Biochemist: How can a nanobody grip a surface that mixes greasy side chains with charges of both signs? That is the problem at this site on a glutathione peroxidase from Pancrustacea.

The target: MCQAVCVLLAMTLVLQCCKGEDFYSHTIKDHNGNDVSLEQYRGKVTLVVNVASRCGYTEKTYRELKKLHDILSFGGFFSVLAFPCSQFGDQELSDMSEIIDFVTSEFDVEFPIFNKINVIGEHADPAFKRLIEESSVVPDWNFYKYLVDETGHTVKAWGTRTSIEEVFDDIQAAVDKAKGASKPDDSKNFASSTTDASKDEL

The starting nanobody: EVQLVESGGRLVRTGGSLRLSCAASGSISSIDVMGWFRQAPGKEREVVALIIIRLDFIWHADFVKGRFTISRDNAKNTVYLQMNSLKPEDTAVYYCAAKDTKERKEYWGQGTQVTVSS

In silico complex, binder last:
């Protein structure tokens, strides 16, 4: 009903009318303080993690995140999104430049590290708050992991003690689903379409 | 610029073995990850095995664990895929891939056909 009416009225209004709020509909700050739209991740799976540089879990988790990112980011259907946060034990560095230098030099991180945020309480970042609302999983320490599917919805969440290795298959399954959903091949096309025959998918 | 050249794909019987090679050349010092993907007819390209070079870390997809082994020869800048206990469902074009994560560039070979007959 809403879909039919929006199509008849206006393209811009149709997009806004048919689009629910989700994680990718938010704008956040990068590590330089510039606005970044998370819409760029629509169609992709992301693993969103609140991180800290001086936590007992820091080394293990960053090394695991690096491995995960290197394995699953081929083809452009996956990214880790890291959000520094000082709220748990005051274990994050104060300056973003120090955080970036640390994670780059120690762990060779190439996945996005965003500006430091609050993840809980009245001043929680709206994008991160969306993850908590959808999953009903409230972080109580560093290195909570939120799996966001290709539609921007949180489909799984895990706490600090759950390793990336334990949940790799869940993440890979979401990525494989996103690859299938994005295909322009013959899955829903009529039999007369022949333009999908020669694809080199990455 | 990086060039990847695969070799070794051929027809082999079920239960057989095969070794694929991928020689890398060009600006290879910037490559962080190398490995193998495959694409069967009518399916999406899927990851088979990867090496994360700086970590000296090897990863294999579950569907090939115990049967396939990736390895690397640093001196020759060559990556291998040893394929044992081959099944008809392993029939696919196998692609070598490499990534320069700093430049956000992926490099792909032309593919080598592996066919496993019943």
């Amino acid at each position: 009903m809403c879909q039919a009416v929006c199509v008849l009225l206006a393209m811009t209004l149709v997009l806004q009318c048919c689009k629910g709020e989700d994680f990718y509909s938010h704008t956040i700050k990068d590590h330089n303080g510039n606005d970044v739209s998370l819409e760029q991740y629509r169609g992709k799976v992301t693993l969103v993690v609140n991180v800290a540089s001086r936590c007992g879990y820091t080394e293990k988790t960053y090394r695991e995140l690096k491995k995960l990112h290197d394995i699953l980011s081929f083809g452009g259907f996956f990214s880790v999104l890291a959000f520094p946060c000082s709220q748990f034990g005051d274990q994050e560095l104060s300056d973003m430049s120090e955080i970036i230098d640390f994670v780059t030099s120690e762990f060779d991180v190439e996945f996005p590290i965003f500006n430091k945020i609050n993840v809980i309480g009245e001043h929680a970042d709206p994008a991160f708050k969306r993850l908590i609302e959808e999953s009903s999983v409230v972080p109580d320490w560093n290195f909570y992991k939120y799996l966001v599917d290709e539609t921007g919805h949180t489909v799984k969440a895990w706490g600090t003690r759950t390793s990336i290795e334990e949940v790799f298959d869940d993440i890979q399954a979401a990525v494989d689903k996103a690859k299938g959903a994005s295909k322009p091949d013959d899955s829903k096309n009529f039999a007369s379409s022949t333009t999908d025959a020669s694809k080199d998918e990455l | 610029e990086v060039q990847l050249v695969e070799s070794g794909g051929r027809l082999v019987r079920t239960g057989g073995s095969l070794r694929l090679s991928c020689a890398a050349s060009g600006s290879i010092s910037s490559i962080d990850v190398m490995g193998w993907f495959r694409q069967a007819p009518g399916k999406e390209r899927e990851v088979v095995a990867l090496i994360i070079i700086r970590l000296d870390f090897i990863w294999h997809a579950d569907f090939v664990k115990g049967r396939f082994t990736i390895s690397r020869d640093n001196a020759k800048n060559t990556v291998y895929l040893q394929m044992n206990s081959l099944k008809p469902e392993d029939t696919a074009v196998y692609y070598c891939a490499a990534k320069d994560t700093k430049e956000r560039k992926e490099y792909w070979g032309q593919g080598t056909q592996v066919t496993v007959s019943s």

Structural biologist: It has to cover the nonpolar groups without stranding charges away from water or a partner. Every structure here, and every gain, loss or tie, is a computed estimate rather than a measurement.

Biochemist: What do the binder mutations D32R and F57E do together?

Structural biologist: They rank about level with the start, which remains the incumbent. In CDR1, Arg32 turns like-charge encounters with target Asp108 and Glu110 into salt bridges. In CDR2, Glu57 pairs with target Lys67, where Phe57 rested. The pose shifts, and these attractive contacts leave the tie unexplained.

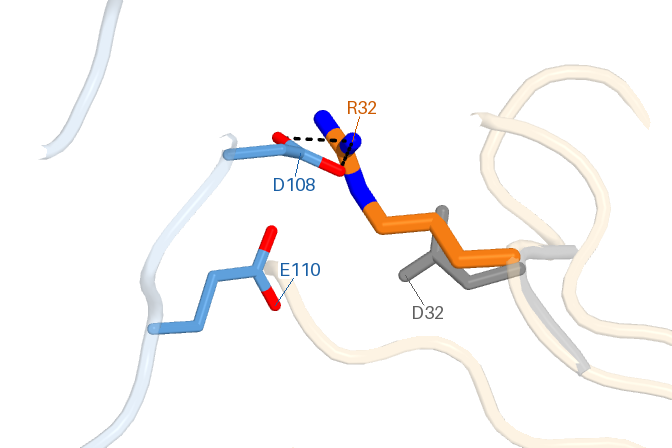
D32R, with the old side chain gray, the new one orange, and target Asp108 and Glu110 blue. Only one of the repeated predictions is pictured each time, with dashes for its possible hydrogen bonds; the description keeps to bonds found in a majority of the models.

Biochemist: And K99I, in CDR3?

Structural biologist: It scores far below the start. Lys99 hydrogen-bonds to target Ser73 and lies against Phe74. Isoleucine's side chain cannot make that bond, and no reliable pose emerges.

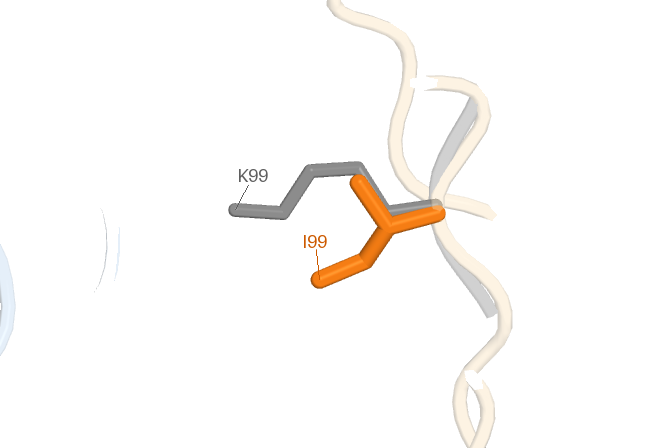
K99I, with the old binder overlaid on the new pose.

Biochemist: What about D32R with I52F?

Structural biologist: The pair ranks better and becomes the incumbent. Arg32 replaces repulsion with a salt bridge to target Asp108, while Phe52 in CDR2 covers target Lys67 and Asp70, as isoleucine did. In the shifted pose, binder Lys99 gains bridges to target Asp70 and Glu110. This trial cannot divide the credit between the mutations.

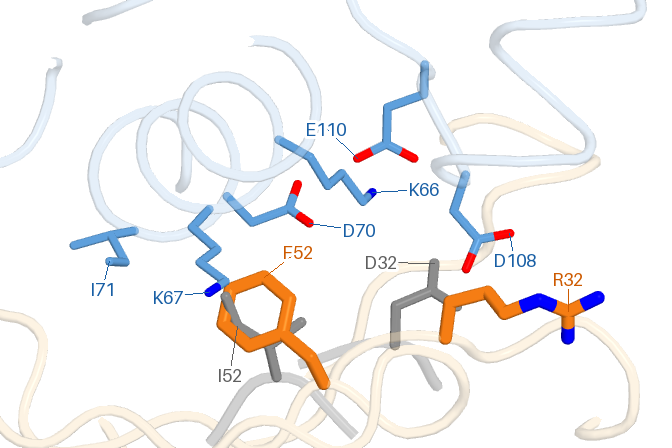
I52F and D32R near target Lys67, Asp70, Ile71 and Asp108.

Biochemist: With those carried forward, how does R54K fare?

Structural biologist: It is disfavored by the calculation. Lysine at this CDR2 position still touches target Asp108 and bonds to the Ser105 backbone, but loses arginine's salt bridge to Asp108. Equal charge need not mean equal geometry.

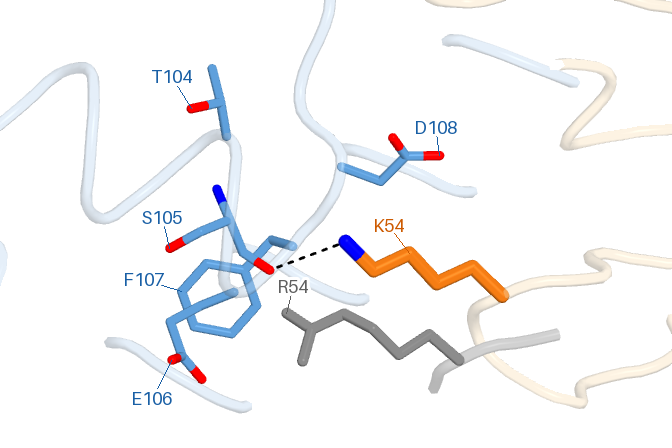
R54K beside target Ser105, Phe107 and Asp108.

Biochemist: L55E and I58L, also in CDR2?

Structural biologist: That design scores below the incumbent. Leu55 brushes several target residues, including Phe107 and Asp108, whereas Glu55 only grazes Lys66. Binder Arg32 and Arg54 lose their packing against Asp108, perhaps because the added acid is unwelcome nearby. Neither residue at 58 makes lasting contact.

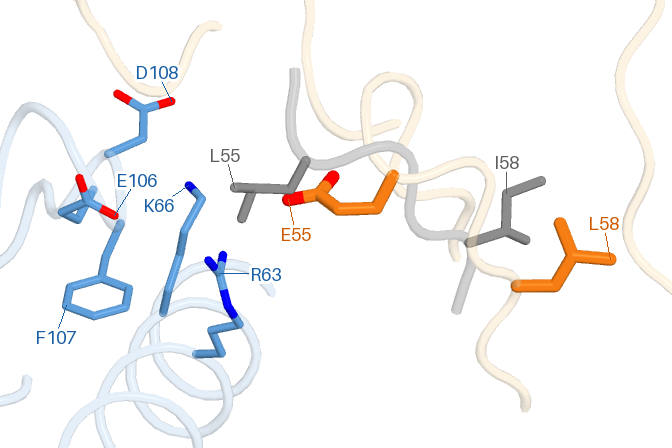
L55E and I58L with target Arg63, Lys66, Phe107 and Asp108.

Biochemist: What comes of F57Q with A98I?

Structural biologist: The ranking is essentially unchanged, so neither is kept. Gln57 trades packing for a hydrogen bond to target Lys67, and CDR3 position 98 still just skims target Phe74. Binder Arg32 gains a salt bridge while Lys99 loses its own, so the effects may cancel.

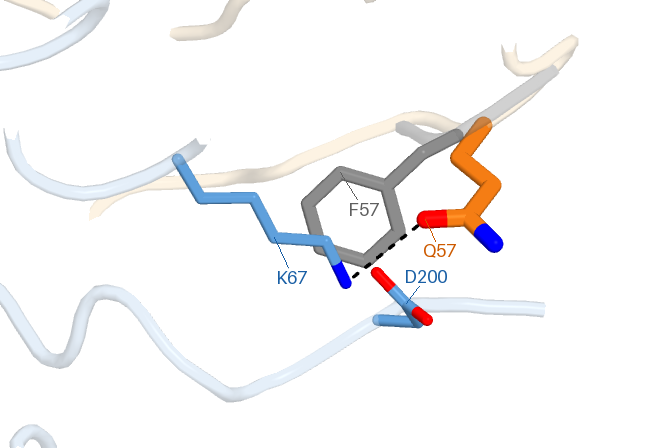
F57Q with target Lys67 and Asp200, the old binder overlaid on the new pose.

Biochemist: And K99W?

Structural biologist: It is predicted to bind far worse. The incumbent's Lys99 reaches target Asp70, Ser73, Phe74 and Glu110. A bulky, neutral indole probably cannot stand in for that slender cation, though the new pose is too uncertain to read.

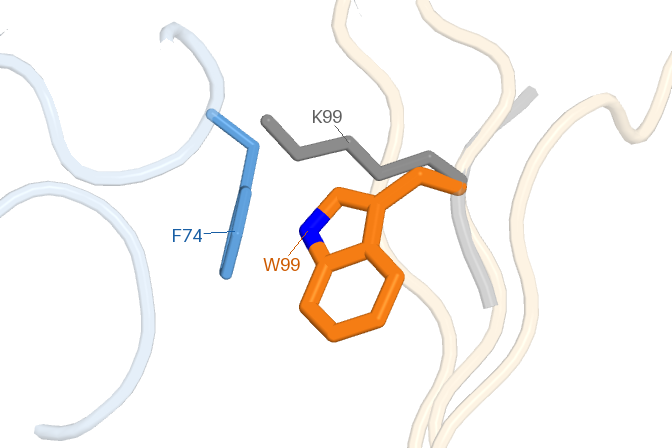
K99W near target Phe74, with the old binder superposed on the new pose.

Biochemist: How about A98I with E106D?

Structural biologist: Together they rank worse. In CDR3, binder Glu106 hydrogen-bonds to the backbone of target Gly75; the shorter aspartate stays against Phe74 but loses that bond. Ile98 remains peripheral. Lost reach is a plausible cause, although binder Lys99 also gives up its salt bridges.

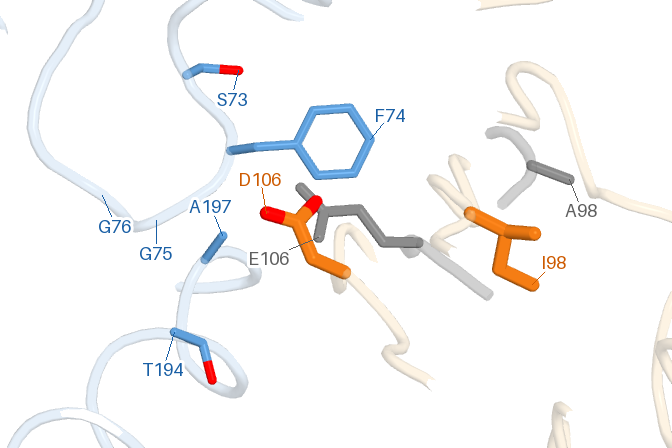
E106D and A98I near target Ser73, Phe74, Gly75 and Gly76.

Biochemist: F57N with E106Y?

Structural biologist: The calculation strongly disfavors them. They remove both the ring lying on target Lys67 and the carboxylate bonded to Gly75. With no trustworthy pose, neither loss can be singled out.

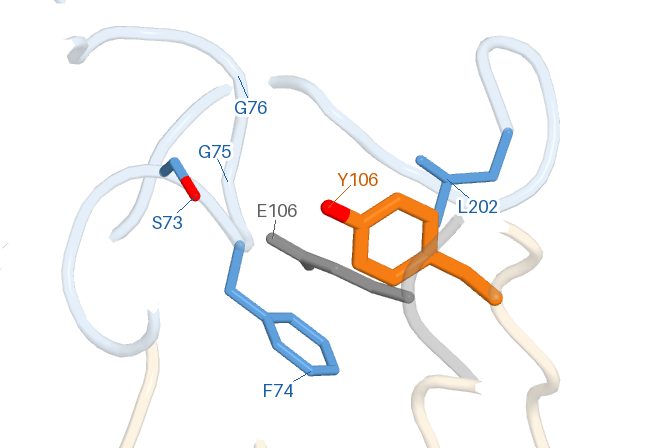
E106Y beside target Ser73, Phe74, Gly75 and Gly76.

Biochemist: What does K99I do with Arg32 and Phe52 present?

Structural biologist: It again ranks far worse. The amine that pairs with target Asp70 and Glu110 and bonds to Ser73 is gone, and the binder finds no convincing placement.

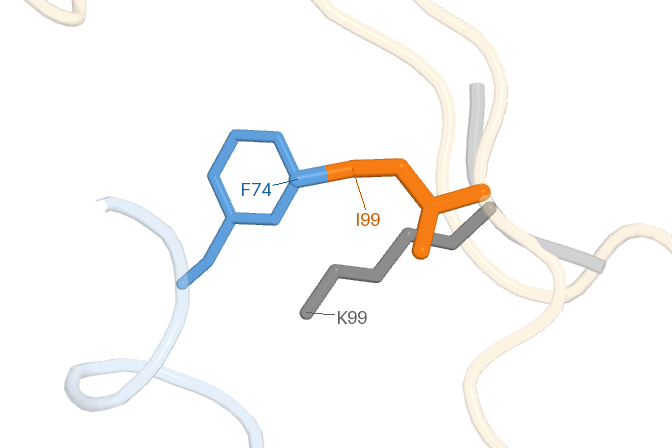
K99I near target Phe74, with the old binder overlaid on the new pose.

Biochemist: And K99R?

Structural biologist: It scores below the incumbent, though less drastically. Arginine keeps the contacts with target Asp70, Ser73 and Phe74 but not the bridge to Glu110, and binder Arg54 lets go of target Asp108. A cation seems helpful here, with lysine the better fit.

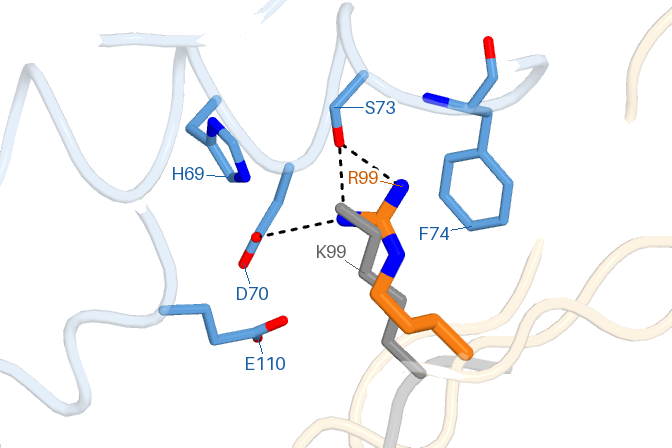
K99R among target Asp70, Ser73, Phe74 and Glu110.

Biochemist: What happens with R32N and R54H?

Structural biologist: Predicted binding is far worse. Both arginines form salt bridges with target Asp108, and their largely neutral replacements yield no dependable pose. That acid probably needs a positive partner.

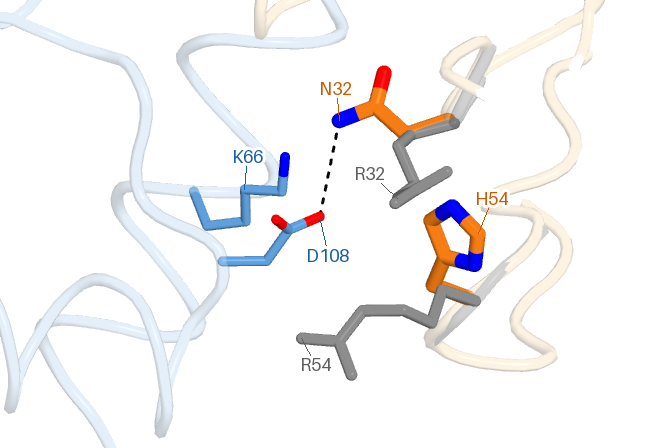
R54H and R32N with target Lys66 and Asp108, the old binder superposed on the new pose.

Biochemist: And F57E alone on the incumbent?

Structural biologist: It is strongly favored by the calculation and becomes the new incumbent. Phe57 simply leaned on target Lys67; glutamate keeps that packing and bridges to both Lys67 and Arg63. Binder Lys99 loses its salt bridges, so they appear dispensable. The earlier D32R and F57E design, which only tied with the start, differs just in lacking Phe52. Perhaps that ring settles a pose in which Glu57 reaches both cations.

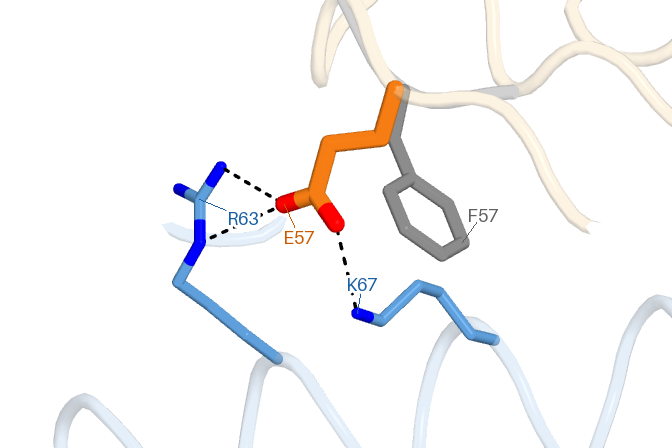
F57E with target Arg63 and Lys67.

Biochemist: From there, R54K with W59L?

Structural biologist: That combination ranks far worse. In CDR2, Trp59 spans target Ile71 and Phe168, but leucine reaches only Ile71, and binder Leu50 slips off target Phe74. Position 54 still touches target Asp108. Reduced nonpolar coverage may be responsible, but R54K was unfavorable earlier and could contribute.

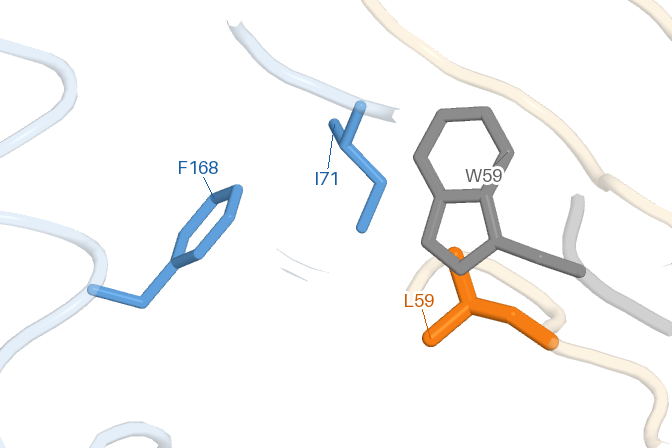
W59L with target Ile71 and Phe168.

Biochemist: What about V33I and R104K?

Structural biologist: They score below the incumbent. In CDR1, Ile33 adds target Phe74 to valine's contact with Asp70. In CDR3, however, Lys104 drops arginine's hydrogen bond to the backbone of target Glu110, and binder Leu55 loses a backbone bond to target Arg63. Those losses may outweigh the extra packing.

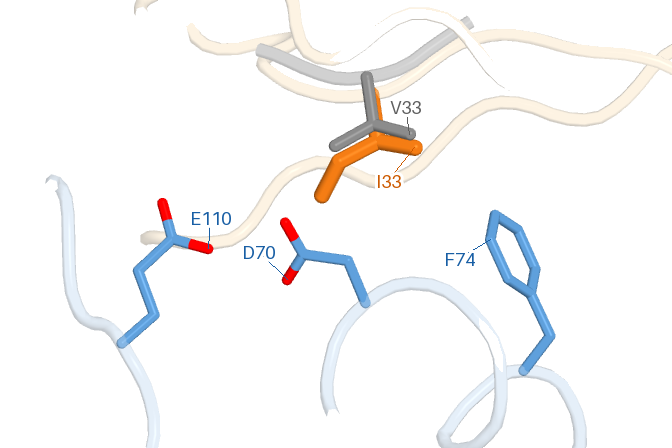
V33I near target Asp70, Phe74 and Glu110.

Biochemist: Which design comes out best overall?

Structural biologist: The one carrying D32R, I52F and F57E, which ranks far better than the start and has a confidently predicted interface.

Its sequence: EVQLVESGGRLVRTGGSLRLSCAASGSISSIRVMGWFRQAPGKEREVVALIFIRLDEIWHADFVKGRFTISRDNAKNTVYLQMNSLKPEDTAVYYCAAKDTKERKEYWGQGTQVTVSS

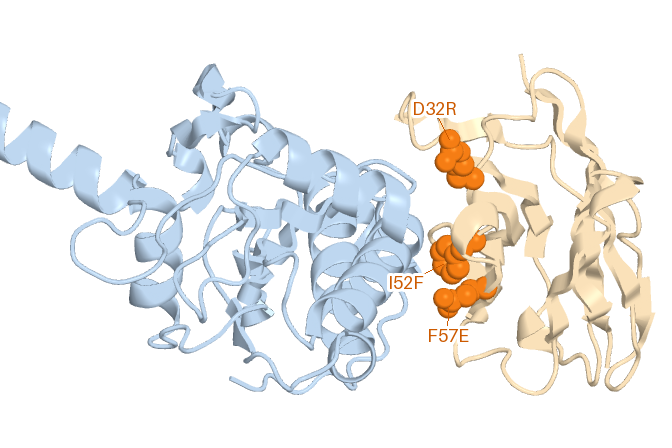
The final complex, with the target pale blue, the binder pale orange, and the side chains from D32R, I52F and F57E as orange spheres.

Biochemist: So what does this target want from a binder?

Structural biologist: The predictions favor a covered nonpolar center flanked by matched charges. Binder Phe37, Leu50, Ala97 and Trp108 surround target Phe74, while the binder's aromatic Phe52 and Trp59 cover target Ile71, the tryptophan extending to Phe168. On the flanks, they favor glutamate at 57 facing target Arg63 and Lys67, in company with Phe52, and arginines at 32 and 54 facing target Asp108. In CDR3, they favor Lys99, Arg104 and Glu106, which hydrogen-bond to target Ser73, Glu110 and Gly75, respectively.

They disfavor hydrophobic replacements at 99, and even the conservative swaps K99R and R54K. Judging only from paired mutations, they also argue against an acid at 55, a smaller side chain at 59, lysine at 104, and a shorter or aromatic residue at 106.